User: The target is a fungal tRNA(adenine(34)) deaminase.

Target sequence: MSTYNPEFMKEALTVAQEAYDHFEVPVGCVFVLDNQKIIARGRNKPNESYNATRHAEIEAIDLILSEHDKDVFNQVDLYVTVEPCVMCASALRQVGIRHVYYGCGNDKFGGTGSVFNIHKDSRLDTTQSKGYPSEGGFFYEEAVIMLRKFYVRENQHAPVPRKKTNRVLKTEVAPIKKEEKSA

Starting minibinder: MTQKEFVKLMKENFDFLIEEGISKKQRRIIAKQIELELDVYREEGFSEKSIRKLKREMERFLNA

The predicted pose of the binder on its target:
């Protein structure tokens, strides 16, 4: 049974700060086994490494899969500073995550409430993937502020449009949208 | 968000993950779940044109 612990969300925020300090979108996460042990941390990677940067959740899932059977995710909770995007929400569902706790919403591409409800759509329950609870609003203001600081800094360095792919999560005033149909 | 906008964002994210060099194992995990989700998108009113584009981008993502 999953139990929210704010200390793990603080750890996720610390990881997000590390991404910010390395000039990446400040999203951070921790995967917690049995409400007690952080078994992986993920953040967007700094681009000075010349290698690709990763979604915070995706890198951590890779690490966990290299060290554990997939079944471990049934006892693992994700703490993440920003609502998982549709692709991350899909990966989390496929591996069988137990619970997601997130900070602020992801209005542009969020997959656990904002754009789609990948985590709880019952039309997916007839597959090999099990839904999962996902709850937001934990350290909401801290998560939003960190993203806003990042985009302010990026604008100060871009008198000409940058070639960034709009990885930017639009989190300014992220009201929780009711489940309106996107079609 | 329109279905056109959603498909564009999905493509951008596939491109981004290809550039990031995520493992083939992770690509299969993501694609497997999105393949199941195509029926949900159809029920939400996505045209077959949009579904075909998503499938094409998924194939490129798996093979990149």
């Amino acid at each position: 049974m999953s139990t929210y612990n704010p200390e793990f969300m603080k750890e996720a925020l610390t990881v997000a700060q590390e991404a910010y300090d390395h000039f990446e979108v400040p999203v951070g996460c921790v995967f917690v086994l049995d409400n007690q042990k952080i078994i992986a941390r993920g953040r967007n990677k700094p681009n000075e490494s010349y290698n690709a940067t990763r979604h915070a959740e995706i890198e951590a899932i890779d690490l966990i899969l290299s060290e554990h059977d997939k079944d471990v995710f049934n006892q693992v909770d994700l703490y993440v500073t920003v609502e998982p995007c549709v692709m991350c929400a899909s990966a989390l569902r496929q591996v069988g995550i137990r619970h997601v706790y997130y900070g602020c919403g992801n209005d542009k591409f969020g997959g656990t409430g904002s754009v789609f409800n990948i985590h709880k759509d019952s039309r997916l329950d007839t597959t090999q993937s099990k839904g999962y609870p996902s709850e937001g609003g934990f350290f909401y203001e801290e998560a939003v502020i960190m993203l806003r600081k990042f985009y302010v800094r990026e604008n100060q360095h871009a008198p000409v449009p940058r070639k960034k792919t709009n990885r930017v999560l639009k989190t300014e005033v992220a009201p929780i949208k009711k489940e309106e149909k996107s079609a | 968000m329109t279905q056109k906008e959603f498909v564009k964002l999905m493509k951008e994210n596939f491109d981004f993950l290809i550039e990031e060099g995520i493992s083939k194992k992770q690509r299969r995990i993501i694609a497997k779940q999105i393949e199941l989700e195509l029926d949900v998108y159809r029920e939400e009113g996505f045209s077959e044109k949009s579904i075909r584009k998503l499938k094409r981008e998924m194939e490129r993502f798996l093979n990149a």

The structures and binding effects discussed here may be plausible, but they are computed, not measured.

The first candidate carries the binder mutations Ile34Asn and Glu37Trp. Ile34 grazes target Met87 and Ser90, while Glu37 hydrogen-bonds to target Ser90 and rests against Ile118 and Leu124. What happens?

Reply: It ranks far worse, with no reliable binding position. Losing the hydrogen bond and crowding the site with tryptophan may be responsible, but the two mutations cannot be separated.

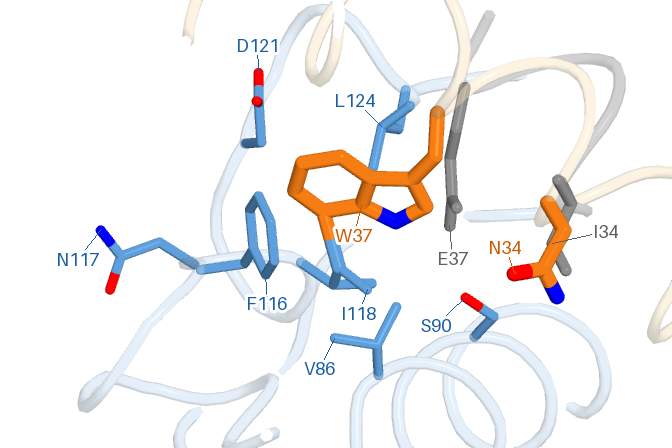
Glu37Trp and Ile34Asn near target Ser90, Ile118 and Leu124, with old side chains gray, new ones orange and target residues blue. Throughout, dashed lines are the polar contacts of just the one model drawn; some don't hold up in repeat predictions, and the text doesn't count them.

User: Binder Gln33 lies against target Ser90, Arg93 and Gln94 and hydrogen-bonds to Ser129. What about Gln33Glu?

Reply: Predicted binding is much weaker, and the complex becomes uncertain. Glutamate has nearly the same shape, so the likely problem is a partly buried charge or the loss of the amide's hydrogen-bond donor.

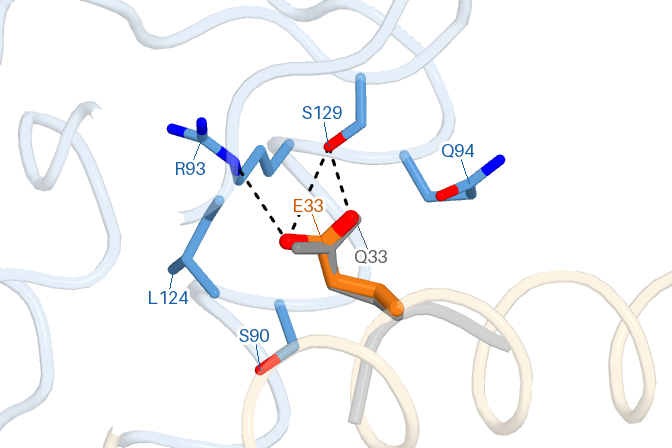
Gln33Glu among target Ser90, Arg93, Gln94 and Ser129.

User: How does Asn13Met with Glu20Leu fare? Asn13 hydrogen-bonds to target His55 and touches Met87 and Phe109; Glu20 has no consistent partner.

Reply: The pair is predicted to be strongly deleterious, leaving no dependable contacts to inspect. Methionine probably cannot replace the bond to His55, though either mutation could contribute.

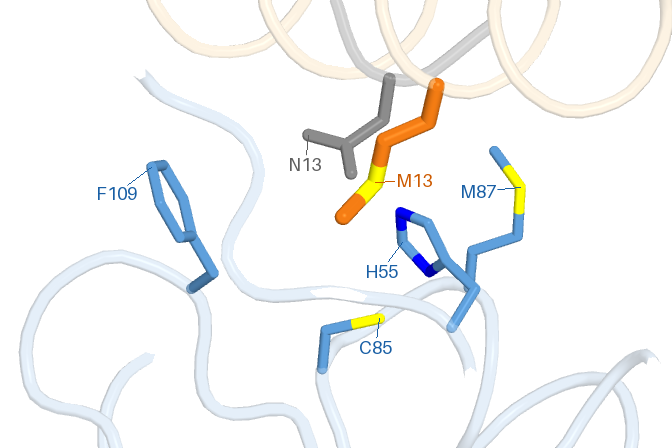
Asn13Met beside target His55, Met87 and Phe109.

User: And Phe6Ala with Ile29Leu? Phe6 sits against target Val86, Phe109, Val115 and Phe116, and Ile29 against target Gln94 and Val95.

Reply: This candidate is expected to be a much weaker binder and cannot be placed confidently. Removing a ring from that hydrophobic patch is the likelier cause, although it is not isolated here.

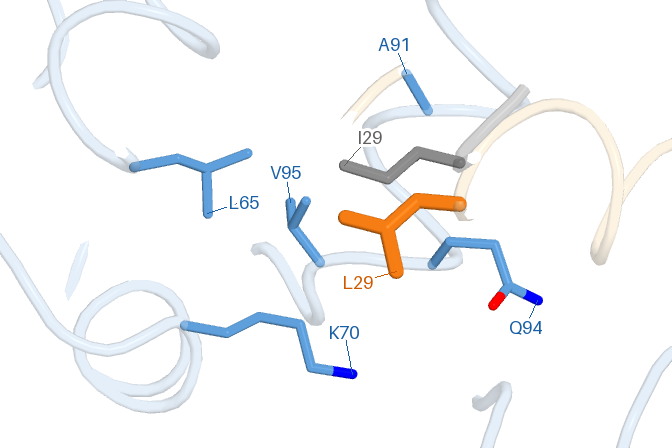
Ile29Leu near target Leu65, Gln94 and Val95.

User: Binder Phe16 touches target His55, and binder Tyr41 touches target Phe116. What do Phe16Gly and Tyr41Val do together?

Reply: They are expected to hurt greatly, and no convincing complex emerges. Glycine tends to destabilize helices, and valine may be too short to reach Phe116; either could matter.

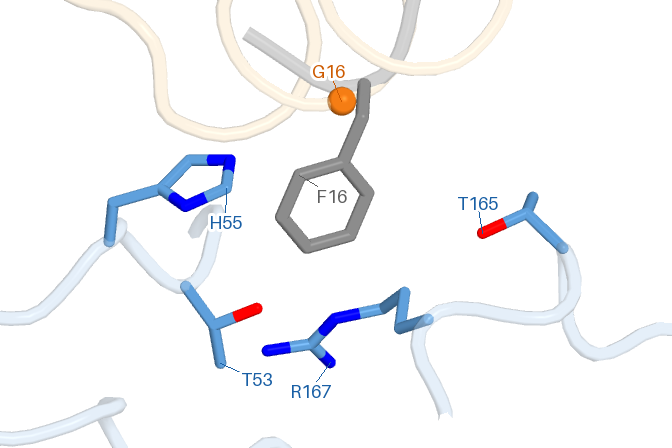
Phe16Gly laid onto the earlier design's pose, near target Thr53 and His55.

User: Binder Glu43 forms a salt bridge with target Arg123. How does Glu43Pro rank?

Reply: Far worse, with the binder's placement unresolved. Proline removes the charge and lacks the backbone NH that a helix uses, so it may also distort the second helix.

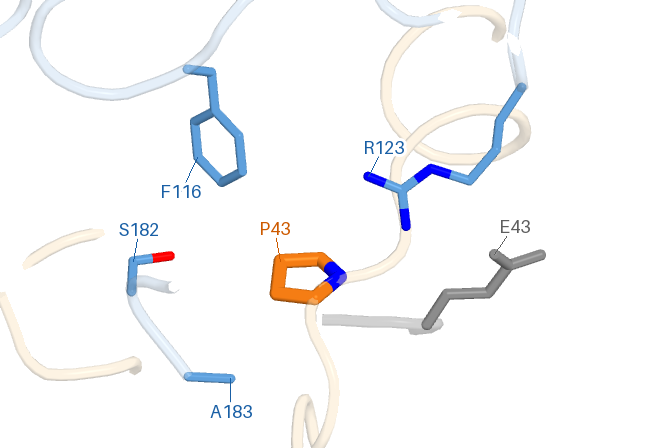
Glu43Pro overlaid on the earlier pose, near target Phe116 and Arg123.

User: What about Tyr41Leu alone, replacing the ring that meets target Phe116?

Reply: Predicted binding is much weaker, again without a trustworthy arrangement. Leucine is hydrophobic too, which suggests that this position needs tyrosine's reach or aromatic face.

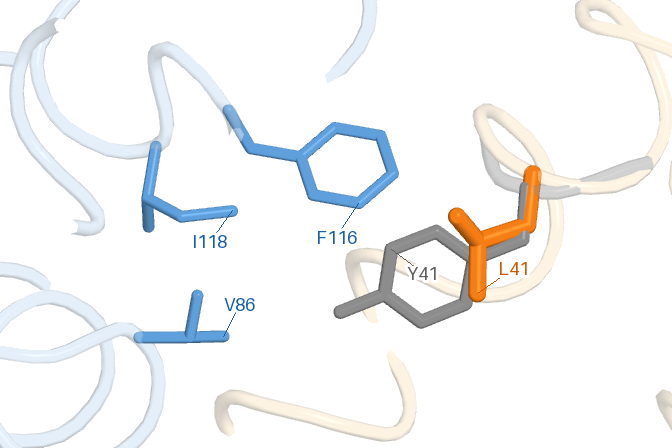
Tyr41Leu overlaid on the earlier pose, beside target Val86, Phe116 and Ile118.

User: And Phe16Glu, replacing the ring that meets target His55?

Reply: It ranks far better and replaces the starting design as the template. Glu16 still lies against His55, so the contacts alone do not explain the gain. An acidic side chain may suit the polar surroundings of target His55 and Arg54 better than phenylalanine.

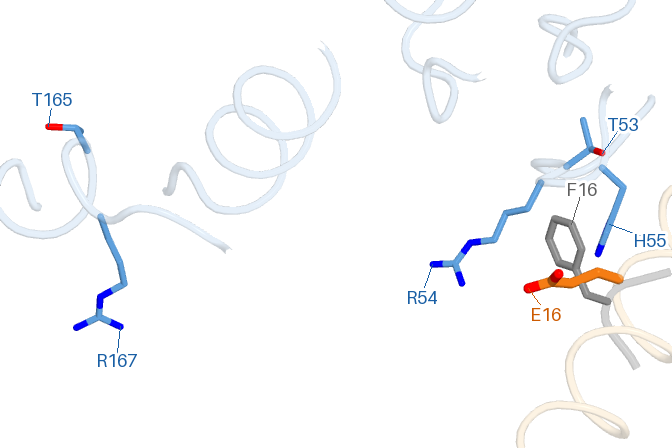
Phe16Glu near target Thr53, Arg54 and His55.

User: In this template, binder Leu9 touches target Phe109. What does Leu9Phe do?

Reply: The mutation is predicted to be highly deleterious, and the binding position is no longer clear. The larger, rigid ring may not fit where leucine does.

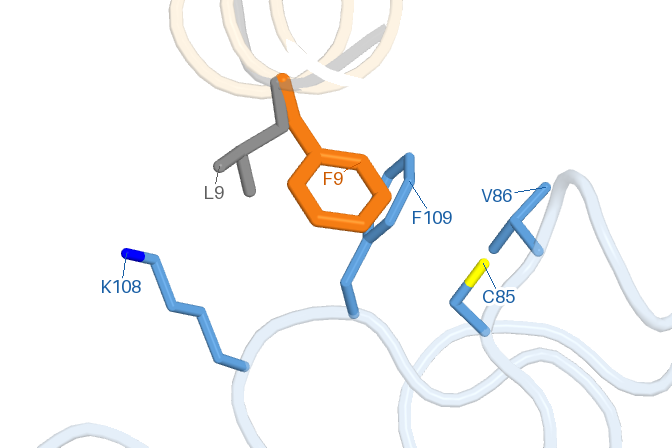
Leu9Phe overlaid on the earlier pose, near target Lys108 and Phe109.

User: Binder Glu20 now touches target Thr53, hydrogen-bonds to His55, makes backbone-mediated hydrogen bonds with Lys45 and Arg54, and sits close to Glu59. How about Glu20Lys?

Reply: Predicted binding is stronger, making this the template. Lys20 forms a salt bridge with target Glu59 and hydrogen-bonds to the backbone of target Ala52, while binder Ile30 picks up target Ala91. Relieving repulsion between the two glutamates is a plausible reason.

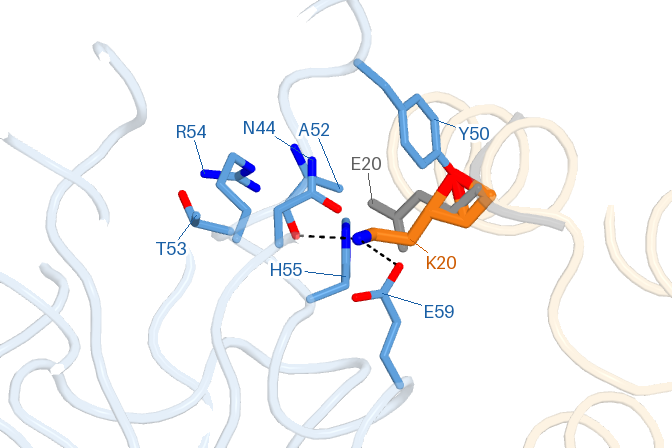
Glu20Lys among target Ala52, His55 and Glu59.

User: Binder Glu44 makes a salt bridge with target Arg123. What follows from Glu44Asp?

Reply: The candidate ranks worse, so the template stays. Asp44 keeps the bridge, but binder Phe6 loses touch with target Val115. The shorter side chain might shift the binder in this template, though that link is uncertain.

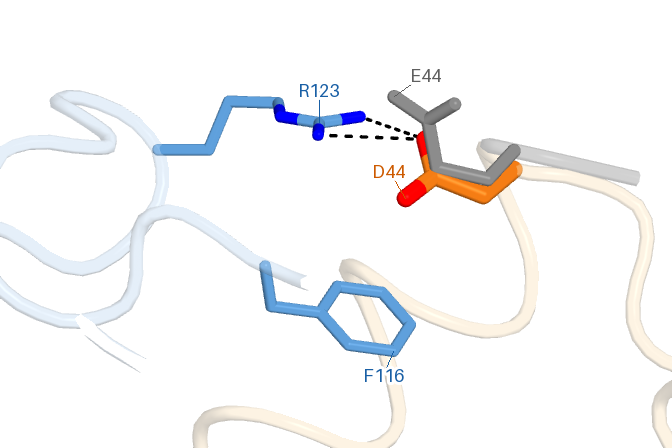
Glu44Asp beside target Phe116 and Arg123.

User: Binder Val40 rests on target Arg123 and Leu124. What about Val40Ser?

Reply: It is expected to hurt badly, and no reliable interface is modelled. Small, polar serine probably cannot cover the leucine and the nonpolar stem of the arginine.

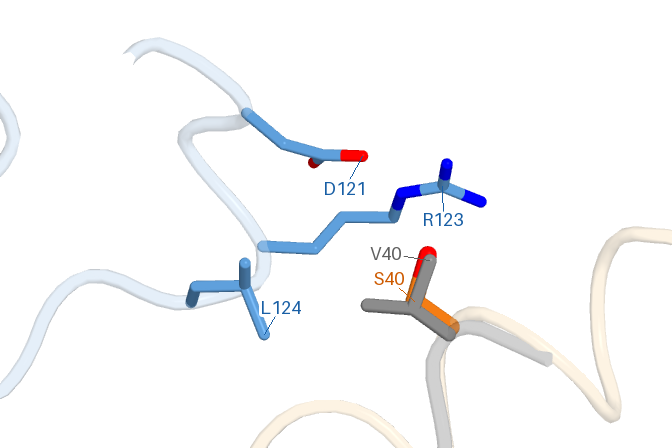
Val40Ser overlaid on the earlier pose, near target Arg123 and Leu124.

User: How does Asn13Ser with Gln26Leu compare? Asn13 hydrogen-bonds to target His55 and touches Met87 and Phe109. Gln26 contacts target Ile58, Ile61 and Asp62, with a hydrogen bond to Ile58's backbone.

Reply: The pair is predicted to be beneficial, and both mutations enter the template. Ser13 keeps the His55 bond and Met87 contact. Leu26 gives up the hydrogen bond but keeps its neighbors and adds target Leu65. Binder Met1, Ile34 and Glu44 also gain contact with target Val115, Met87 and Phe116, respectively. Leucine may suit its largely hydrophobic surroundings while serine preserves a polar link, but neither can be credited alone.

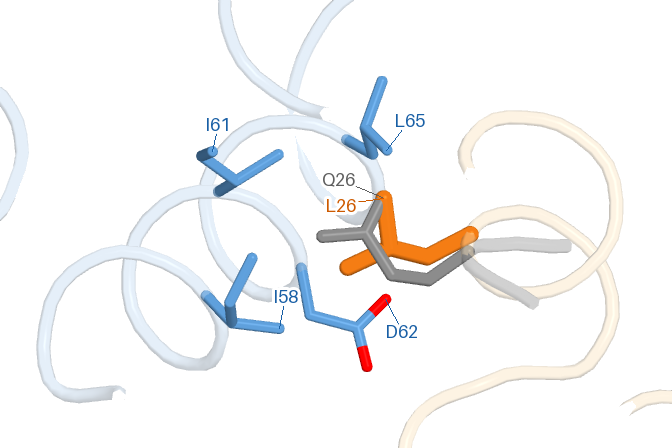
Gln26Leu among target Ile58, Ile61, Asp62 and Leu65.

User: What about Ile29Leu by itself? Ile29 now touches target Leu65, Gln94 and Val95.

Reply: It is predicted to be neutral and is not carried forward. Leu29 meets target Lys70 and Gln94, and binder Glu44 loses target Phe116. Either isomer seems acceptable here, which points toward Phe6Ala as the problem in the earlier pair, albeit on a different template.

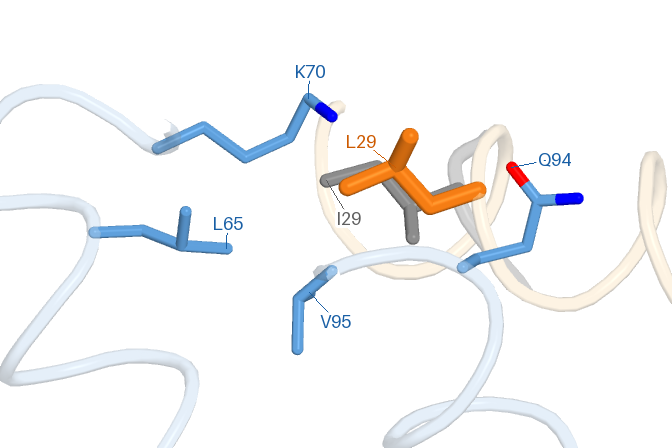
Ile29Leu beside target Leu65, Lys70, Gln94 and Val95.

User: Binder Lys20 has its salt bridge with target Glu59. What does Lys20Gln do?

Reply: Predicted binding is about the same, and the template keeps lysine. Gln20 only brushes target His55 and Glu59. The bridge thus looks dispensable, suggesting that Glu20Lys helps mainly by removing a negative charge.

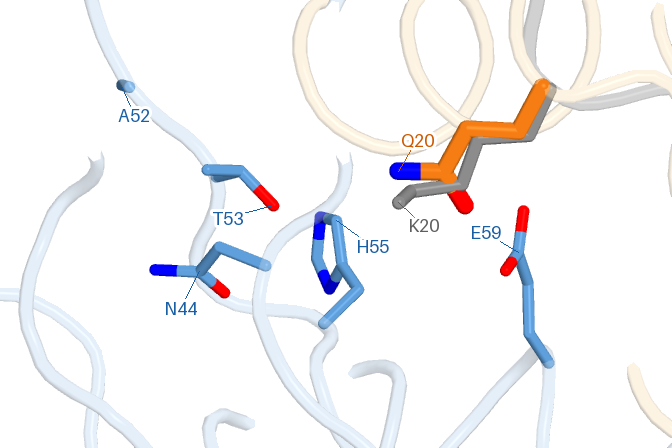
Lys20Gln near target His55 and Glu59.

User: And Glu44Asp on this template, where Glu44 touches target Phe116 as well as pairing with Arg123?

Reply: Here it ranks about level, and Glu44 stays. Asp44 retains the salt bridge but loses Phe116. The cost of shortening this side chain seems to depend on the template, and the contacts do not clearly show why.

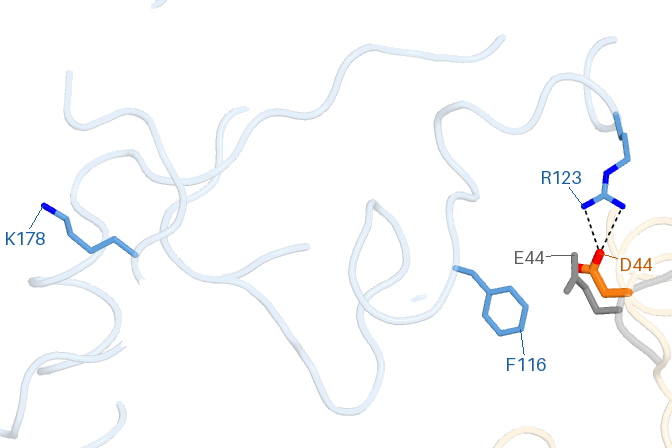
Glu44Asp near target Phe116, Arg123 and Lys178.

User: Which design ranks best overall?

Reply: The one carrying Asn13Ser, Phe16Glu, Glu20Lys and Gln26Leu. It ranks far better than the start and has a confidently predicted interface.

Its sequence: MTQKEFVKLMKESFDELIEKGISKKLRRIIAKQIELELDVYREEGFSEKSIRKLKREMERFLNA

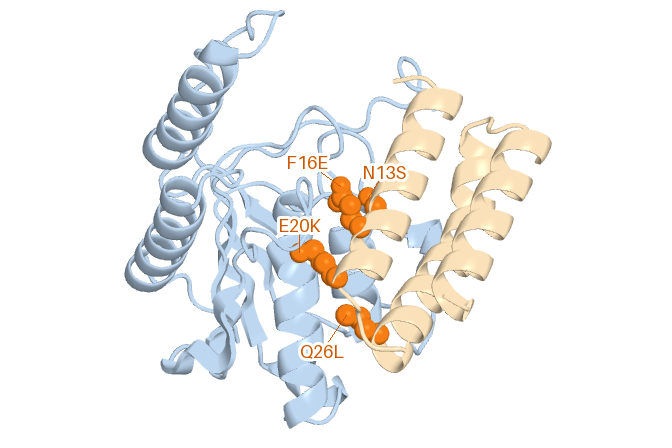
The whole final complex, with the target pale blue, the binder pale orange and the side chains that differ from the start as orange spheres.

User: What does this target want from a binder?

Reply: The predictions favor closely fitted hydrophobic side chains along two helices. On the first, binder Phe6, Leu9, Met10, Phe14 and Leu17 cover the patch around target Met87 and Phe109. On the second, binder Leu26 and either isoleucine or leucine at 29 meet the surface between target Ile58 and Gln94, Val40 covers target Leu124, and aromatic Tyr41 meets target Phe116.

Among polar positions, they favor a small hydrogen-bonding residue at binder 13 and glutamate at 16, both facing target His55, with lysine or glutamine at 20. Binder Gln33 and Glu37 hydrogen-bond to target Ser129 and Ser90, respectively, and acids at binder 43 and 44 pair with target Arg123.

They disfavor negative charge at binder 20 or 33, a bulky ring at 9, a small polar residue at 40, an aliphatic replacement at 41 and proline at 43. Shrinking Phe6 or putting tryptophan at 37 also looks risky, though that evidence comes only from paired mutations.